# Reading substitutions in a minibinder against a RelE/ParE family toxin

The target is a bacterial RelE/ParE family toxin from a type II toxin-antitoxin system.

Target sequence: MRLEFNRQAASDISQIMDYYEGVAGEQLADEFYSELQAYLRKAADSPQKYSIREHGLRQVQLEKFPYHFLFRIVDDNTVRILVVRHHSRRPSLGLHRR

Starting minibinder sequence: SKEAIKQRMLRYVERVNNGEMSKLDAISFIAGYLQLILDKERKKEVAKELLEIAKNEKVKILLEYVIARLDDGEDFDYEDIKKIMKELKQ

Computed backbone of the complex, before any changes:
């Protein structure tokens, strides 16, 4: 399916990349992004295998990094990423994004 | 930031030009970052700037594909990146 990003979700990714680059260098930031892309592709390939959670959103957890993202199926051919957040952030973060 | 995204992509193009980064990794990262630029006109502008400095043929193929899609009033997505990556493996 097509993969779309909420504007703030695109900003989330940029901010996490800036954080890792700043504290640990480009290689760790690149590893985060590579894993994120792998899971984004999995969500787009088989979105219904992820159960609906809060507010009709589906959650995908990364393996090596303490982040997850929330997405929804917006039509027959499109998933939209609403938020990418650290596991320790408040559960309401990004739930109102469209 | 928007500027940070572009500067990171420029560094990837330069690293692959210099043989300091895998072509497949560079293609994957550049395509992924272009997808995060939501405004189609800005995406095309950035892709053209990257193409001006790209020396690697595989990176040029990606950027030319993106520009051509945007010229047709379309966008590219994850499925397009997946196909390009598959075709570039040799």
């Amino acid at each position: 399916m097509r993969l779309e990003f909420n504007r703030q979700a695109a900003s989330d990714i940029s901010q996490i990349m800036d954080y890792y680059e700043g504290v640990a260098g480009e290689q760790l930031a690149d590893e985060f992004y590579s894993e994120l892309q792998a899971y984004l592709r999995k969500a787009a390939d088989s979105p219904q295998k992820y159960s609906i959670r809060e507010h009709g959103l589906r959650q995908v957890q990364l393996e090596k990094f303490p982040y997850h993202f929330l997405f929804r199926i917006v039509d027959d051919n499109t998933v939209r990423i609403l938020v990418v957040r650290h596991h320790s952030r408040r559960p309401s973060l990004g739930l109102h994004r469209r | 930031s928007k500027e940070a995204i572009k500067q990171r992509m420029l560094r990837y193009v330069e690293r692959v030009n210099n043989g300091e980064m895998s072509k497949l990794d560079a293609i994957s990262f550049i395509a992924g970052y272009l997808q995060l630029i939501l405004d189609k006109e800005r995406k095309k502008e950035v892709a053209k700037e990257l193409l001006e400095i790209a020396k690697n043929e595989k990176v040029k193929i990606l950027l030319e594909y993106v520009i051509a899609r945007l010229d047709d009033g379309e966008d590219f997505d994850y499925e397009d990146i997946k196909k390009i990556m598959k075709e570039l493996k040799q």

Every structure and binding outcome discussed here is a computational prediction, not a measurement.

## 1. M9V+R15K

Relative to the starting design, our first baseline, is the M9V+R15K variant a tighter or a looser binder? Neither; predicted affinity is about the same. Both positions lie in binder helix 1, and residue 9 has no lasting target contact in either form. R15 forms salt bridges with the target's E26 and D30, whereas lysine keeps only the one to E26. The second bridge therefore seems dispensable. The baseline stays.

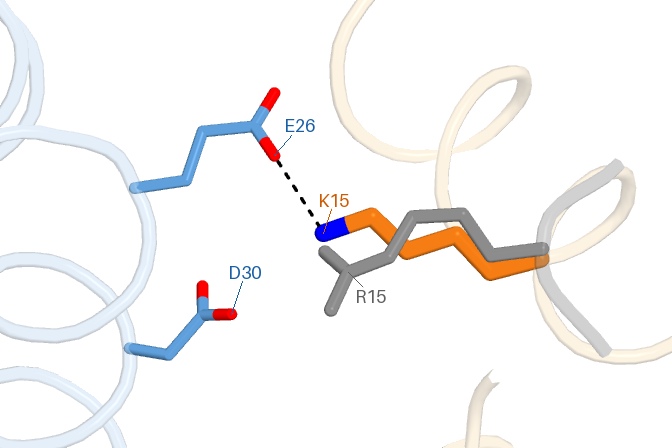
R15K beside target E26 and D30, with the old side chain in gray, the new one in orange and target residues in blue. In every panel, a dashed line is a polar contact in that particular model; only those that persist from model to model count as bonds in the text.

## 2. L38I

Is this binder improved by L38I? It appears not; modelled binding hardly changes, and leucine stays. From a binder loop, L38 rests against the target's F5 and R7. Isoleucine, equally hydrophobic but branched closer to the backbone, keeps F5 and loses R7. Covering the aromatic ring may be the more useful part of the job.

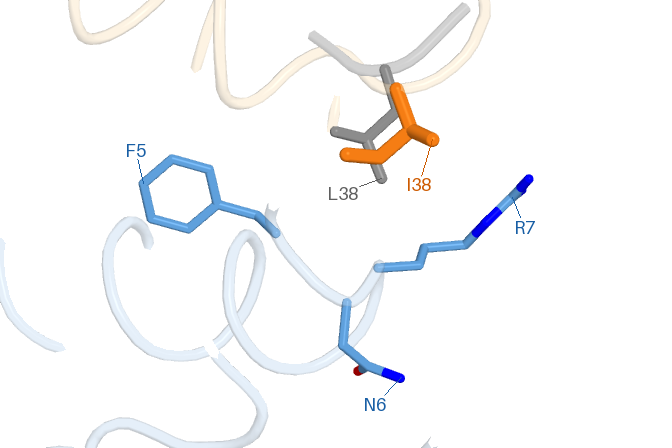
L38I with target F5, N6 and R7.

## 3. L24F+S28D

Does L24F+S28D confer improved recognition of the target? No; predicted recognition is unaffected, so neither substitution is kept. In binder helix 2, position 24 makes no persistent contact before or after. S28 hydrogen-bonds to target Q37 and R41. Aspartate retains the backbone bond to Q37, gives up the side-chain one, and forms a salt bridge with R41, perhaps an even trade.

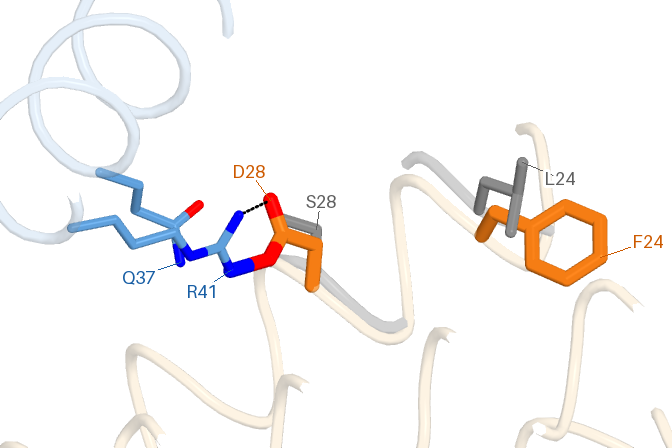
S28D and L24F, shown with target Q37 and R41.

## 4. R11M+L36D

Would the R11M+L36D variant outcompete the baseline for the target? No, it is predicted to lose by a wide margin, and it is dropped. The variant cannot be placed reliably on the target, so we reason from the old contacts. R11 in binder helix 1 pairs with target E21 and E26, which uncharged methionine cannot do. L36 in helix 2 nestles against target F5, A10 and I13, a nonpolar patch where burying aspartate should be costly. Either substitution, or both, could be responsible.

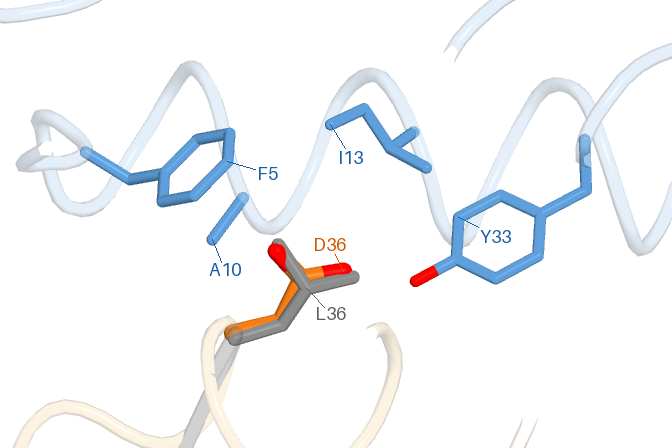
L36D laid onto the earlier design's pose, with target F5, A10, I13 and Y33.

## 5. Y33V+L38F

Is Y33V+L38F a tighter or a looser binder than the baseline? Looser, by prediction, and it is set aside. Again there is no trustworthy arrangement of the complex to inspect. The binder's Y33, in helix 2, lies against the target's own Y33; valine is shorter and less comfortable in a helix. Phenylalanine at binder position 38 adds bulk where leucine meets target F5 and R7. We cannot separate the two effects.

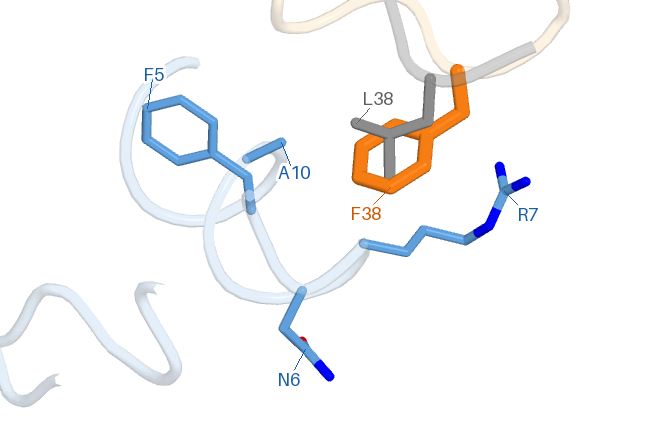
L38F with target F5, N6, R7 and A10.

## 6. I81E

Is the binder improved by I81E? It appears so, with a large gain in predicted binding. Isoleucine in binder helix 5 only grazes the target's R41, while glutamate forms a salt bridge with it. Nearby, binder E79 settles against target M1 and R2 and is no longer close to the like charge of target D45.

This substitution is made alone, so it earns the credit. The likely reason is that a negative charge complements R41, perhaps helped by the neighboring adjustments. I81E joins the baseline.

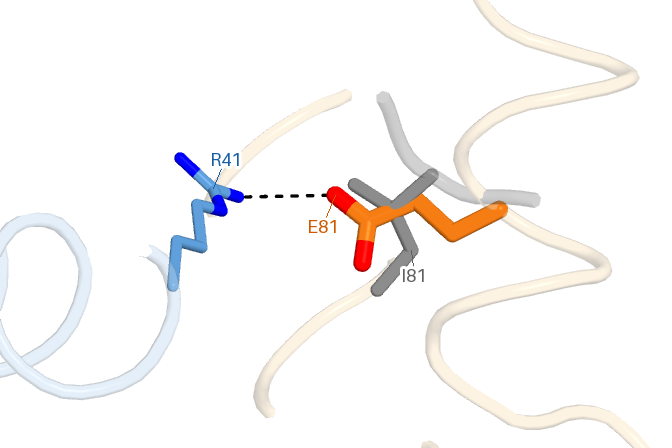
I81E beside target R41.

## 7. L36H+E81Q

Does L36H+E81Q confer improved recognition? No, computed recognition worsens, and the baseline holds. Histidine at binder position 36 still meets target F5 and I13 and adds packing and a hydrogen bond with target Y33, but it loses A10 and brings polarity to a greasy patch. Binder Q81 has glutamate's shape without its charge, and the bridge to target R41 fades to a faint contact. Both substitutions may contribute.

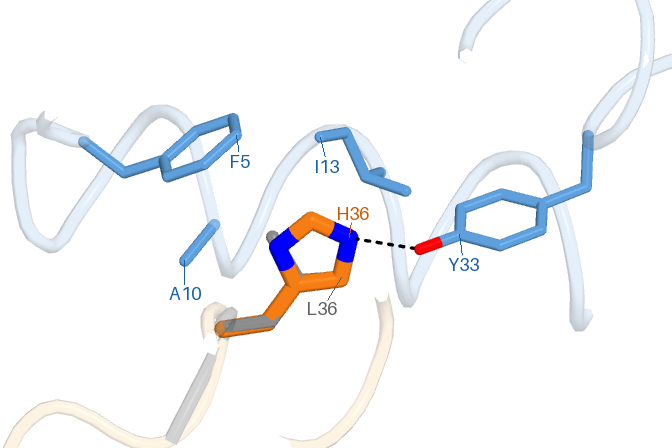
L36H among target F5, A10, I13 and Y33.

## 8. E81Y

Would the E81Y variant outcompete the baseline? No, it is expected to lose heavily. Tyrosine gives up the salt bridge to target R41 and finds no stable contact in return. An aromatic ring can stack against arginine in principle, but that does not happen in this model. Glutamate stays.

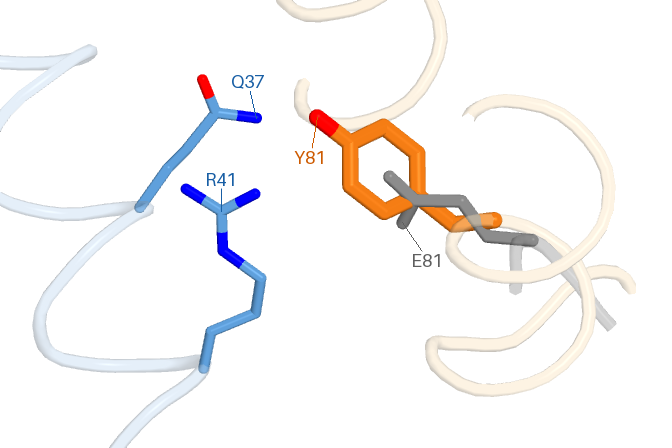
E81Y with target Q37 and R41.

## 9. S1N+D77A

Relative to the baseline, does S1N+D77A bind more tightly or more loosely? More loosely, in the prediction, so it is discarded. The binder's first residue loses its backbone hydrogen bond to target S14. In the loop before binder helix 5, D77 both touches target R2 and pairs with its charge, whereas alanine scarcely reaches it. Losing that charge pair is a plausible cost, although this step does not isolate it.

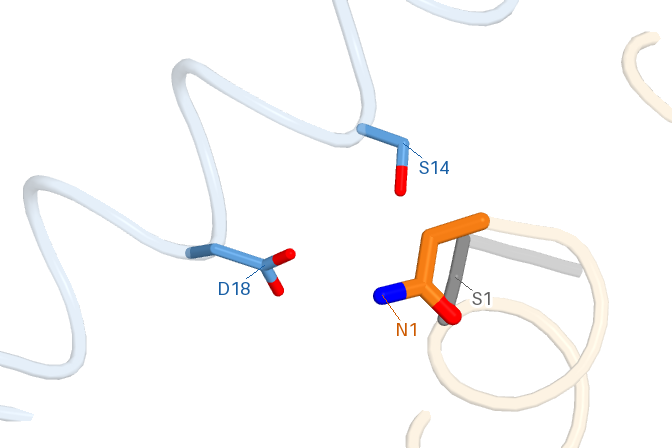
S1N with target S14 and D18.

## 10. R8H+Q35M

Is the binder improved by R8H+Q35M? It appears not; predicted binding worsens sharply, and neither is kept. R8 in binder helix 1 lies on target M17 and forms salt bridges with D18 and E21. Histidine, shorter and mostly neutral, keeps these partners but offers hydrogen bonds in place of the bridges. Binder residue 35 only brushes target F5 in either form. Suspicion thus falls on the lost charge, though Q35M is not cleared.

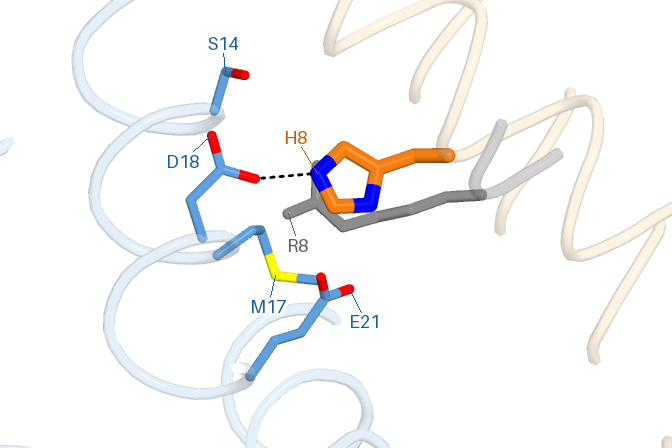
R8H with target S14, M17, D18 and E21.

## 11. E81L

Does E81L confer improved recognition of the target? No, modelled recognition becomes far worse, and glutamate is retained. Leucine has no lasting target contact, the bridge to target R41 disappears, and binder E79 again sits near the negative charge of target D45. This largely reverses step 6 and strengthens the inference that position 81 needs an acid.

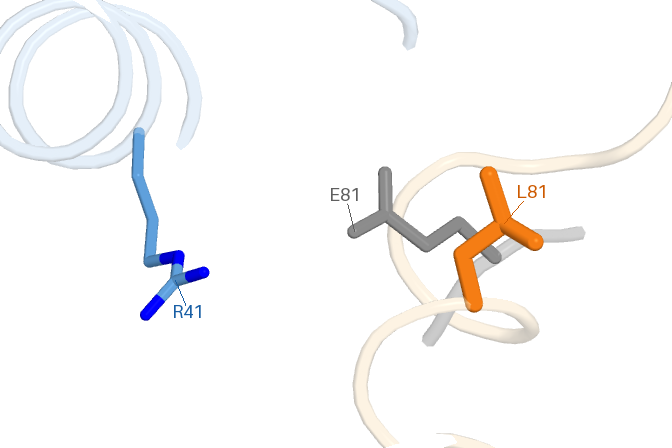
E81L beside target R41.

## 12. L38F+K82T

Would L38F+K82T outcompete the baseline? No, the prediction is that it would lose, so we leave it behind. Phenylalanine in the binder loop keeps target F5 and R7 and also reaches A10. In helix 5, threonine loses K82's salt bridge to target D45, and binder residues 77 to 79 shed some contacts too. Any benefit from the extra packing seems to be outweighed, and L38F may itself be a burden, since it also features in step 5.

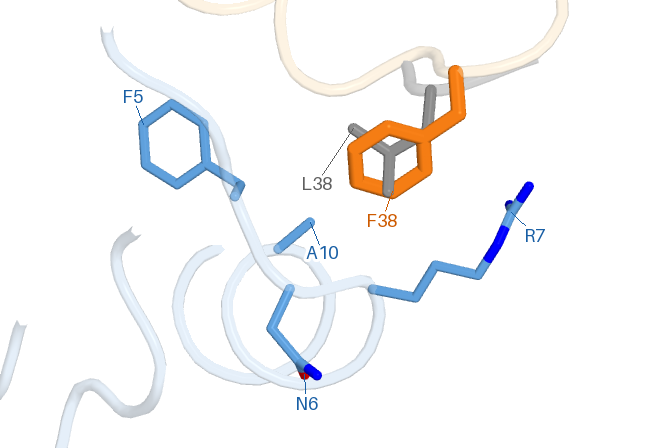
L38F beside target F5, N6, R7 and A10.

## 13. Y12K+S22D

Compared with the baseline, is Y12K+S22D a tighter or a looser binder? Tighter, as computed. Y12 in binder helix 1 touches and hydrogen-bonds to target D30. Lysine instead forms salt bridges with both E26 and D30, while binder R15 releases D30. A positive charge plausibly suits this acidic stretch better than a ring does. Binder loop position 22 has no regular target contact, but an indirect effect remains possible. Both substitutions enter the baseline.

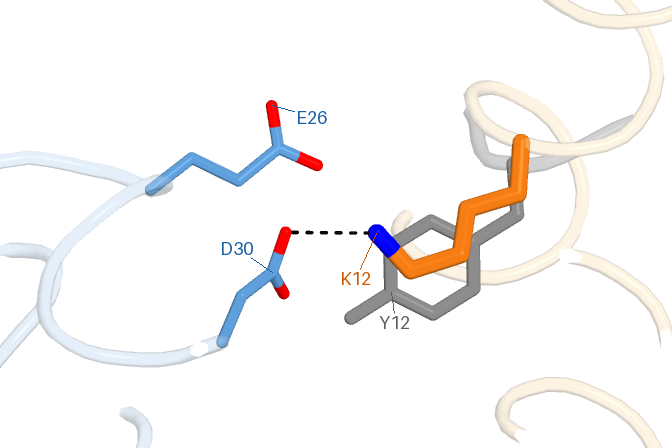
Y12K with target E26 and D30.

## 14. I5E+K82R

Is this binder improved by I5E+K82R? It appears not; predicted binding stays level, and the pair is not adopted. Glutamate in binder helix 1 preserves isoleucine's contact with target S14 and adds a hydrogen bond, but binder S1 loses its own bond to that serine. Arginine at 82 only skims target D45, where lysine forms a salt bridge. The changes may cancel, or a positive charge nearby may suffice.

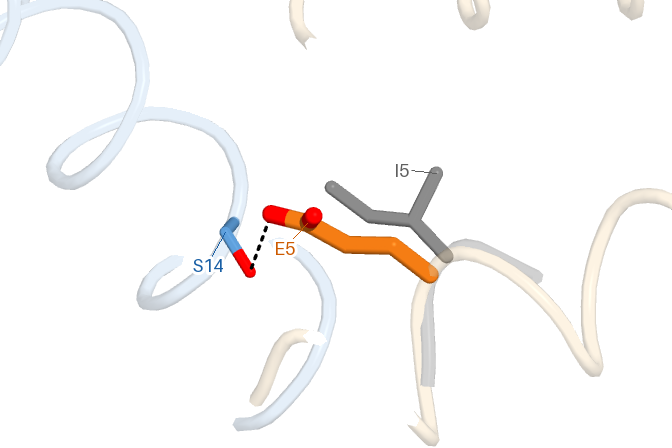
I5E beside target S14.

## 15. I5Q+Y33Q

Does I5Q+Y33Q confer improved recognition? Yes, predicted recognition improves, and this variant becomes the baseline. Binder Q5 makes less contact with target S14 than isoleucine does. Binder Q33 still leans on target Y33 and makes a backbone hydrogen bond to it, as the starting tyrosine did before losing it along the way, but it gives up target M17. These contacts do not clearly explain the gain, and neither glutamine can be credited alone.

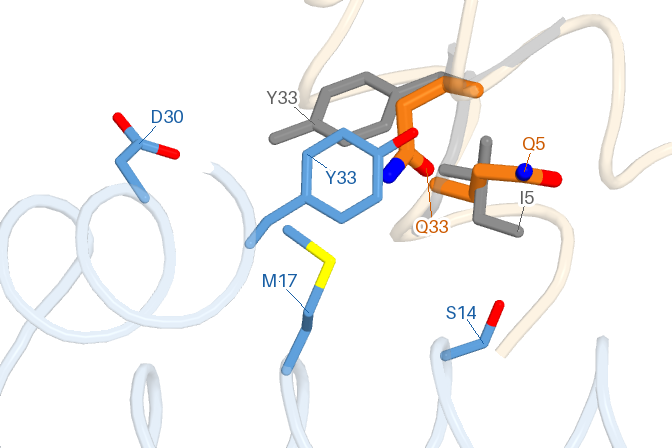
Y33Q and I5Q with target S14, M17, D30 and Y33.

## 16. R15K

Would the R15K variant outcompete the baseline? Plausibly not; they look evenly matched in the prediction, and arginine stays. Either side chain reaches from binder helix 1 to form a salt bridge with target E26. As in step 1, the two positive residues seem interchangeable here.

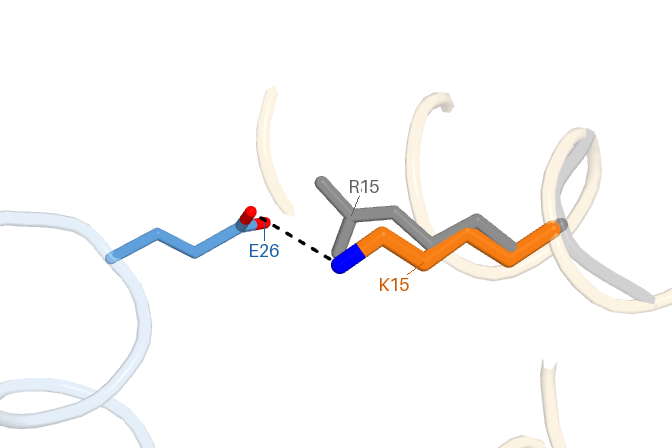
R15K beside target E26.

## 17. Q5N

Is the Q5N variant tighter or looser than the baseline? Neither; its computed affinity is a close match. The shorter amide turns a glancing contact with target S14 into a hydrogen bond, and binder S1 regains its backbone bond there. Meanwhile, binder R8 and Y78 lose packing against target D18 and L3, respectively. Extra hydrogen bonds need not pay, perhaps because water serves an exposed serine just as well. Q5 remains.

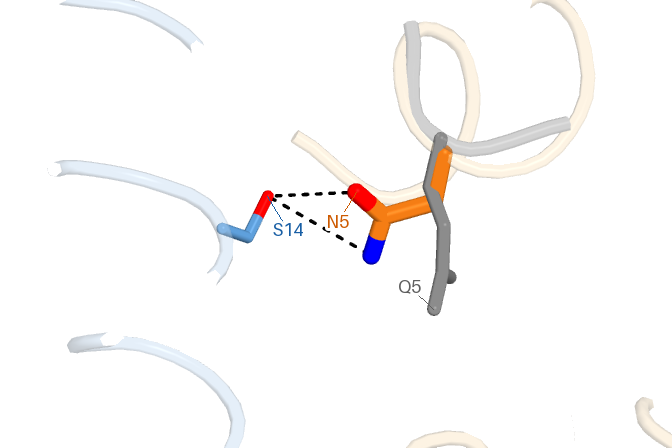
Q5N beside target S14.

## 18. Q5Y+K82Y

Is the binder improved by Q5Y+K82Y? It appears not; modelled binding worsens, and the baseline stands. Neither tyrosine finds a consistent partner on the target. Position 5 has only a marginal contact with target S14 to lose, but position 82 forfeits its salt bridge to target D45. The parallel with step 12 points toward the missing positive charge, though both steps carry a second substitution.

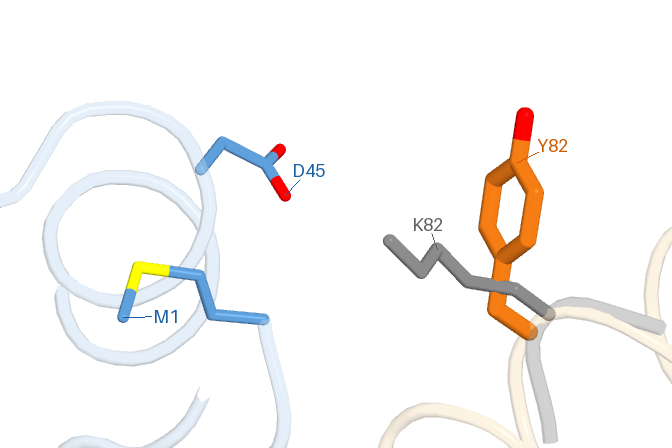
K82Y with target M1 and D45.

## 19. E79L

Does E79L confer improved recognition of the target? No; predicted recognition is essentially unaffected, and glutamate is kept. Leucine in binder helix 5 still lies against target M1 and R2. The hydrogen bond to the M1 backbone goes, as does binder D80's salt bridge with R2. Packing may be enough at position 79, in contrast to position 81, where the same exchange is very costly.

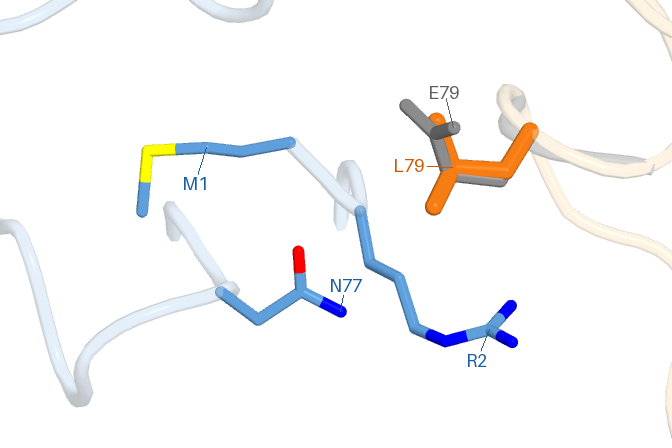
E79L with target M1, R2 and N77.

## The best design and what the target wants

The best design of the series is the variant from step 15, which carries I5Q+Y12K+S22D+Y33Q+I81E. It is predicted to bind far better than the start, and its interface is modelled with confidence.

Its sequence: SKEAQKQRMLRKVERVNNGEMDKLDAISFIAGQLQLILDKERKKEVAKELLEIAKNEKVKILLEYVIARLDDGEDFDYEDEKKIMKELKQ

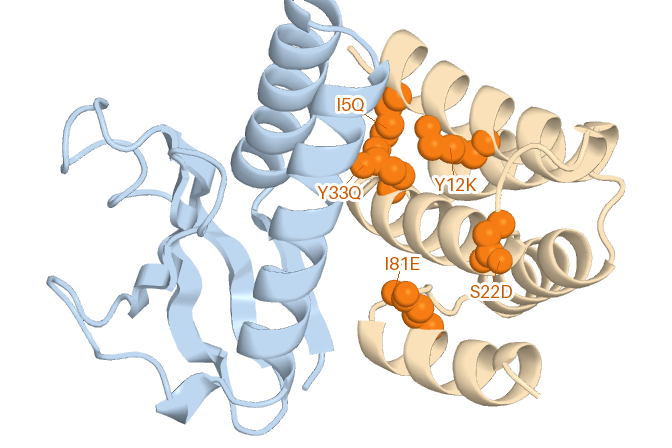
The whole final complex, with the target in pale blue, the binder in pale orange and side chains that differ from the start as orange spheres.

So what does this target want? Above all, the predictions favor matched charges. The clearest case is glutamate at binder position 81, facing target R41, where isoleucine, leucine and tyrosine all do far worse. Paired substitutions suggest, less firmly, keeping an acid at 77 for target R2 and a positive residue at 82 near target D45. On binder helix 1, the predictions favor arginine at 8, lysine at 12 and probably positive residues at 11 and 15, opposite the target's acidic D18, E21, E26 and D30.

Alongside these charged regions, the favored designs cover the target's F5, A10 and I13 with leucine at binder position 36, supported at F5 by leucine or isoleucine at 38. Binder F29 and Q33 lie against target Y33, although position 29 is never varied. Binder positions 5, 28 and 79 allow some latitude.

The predictions argue against stripping the charge from binder position 81 and, with less certainty, from 8, 77 or 82. They also counsel caution with polar or charged residues at 36 and with phenylalanine at 38.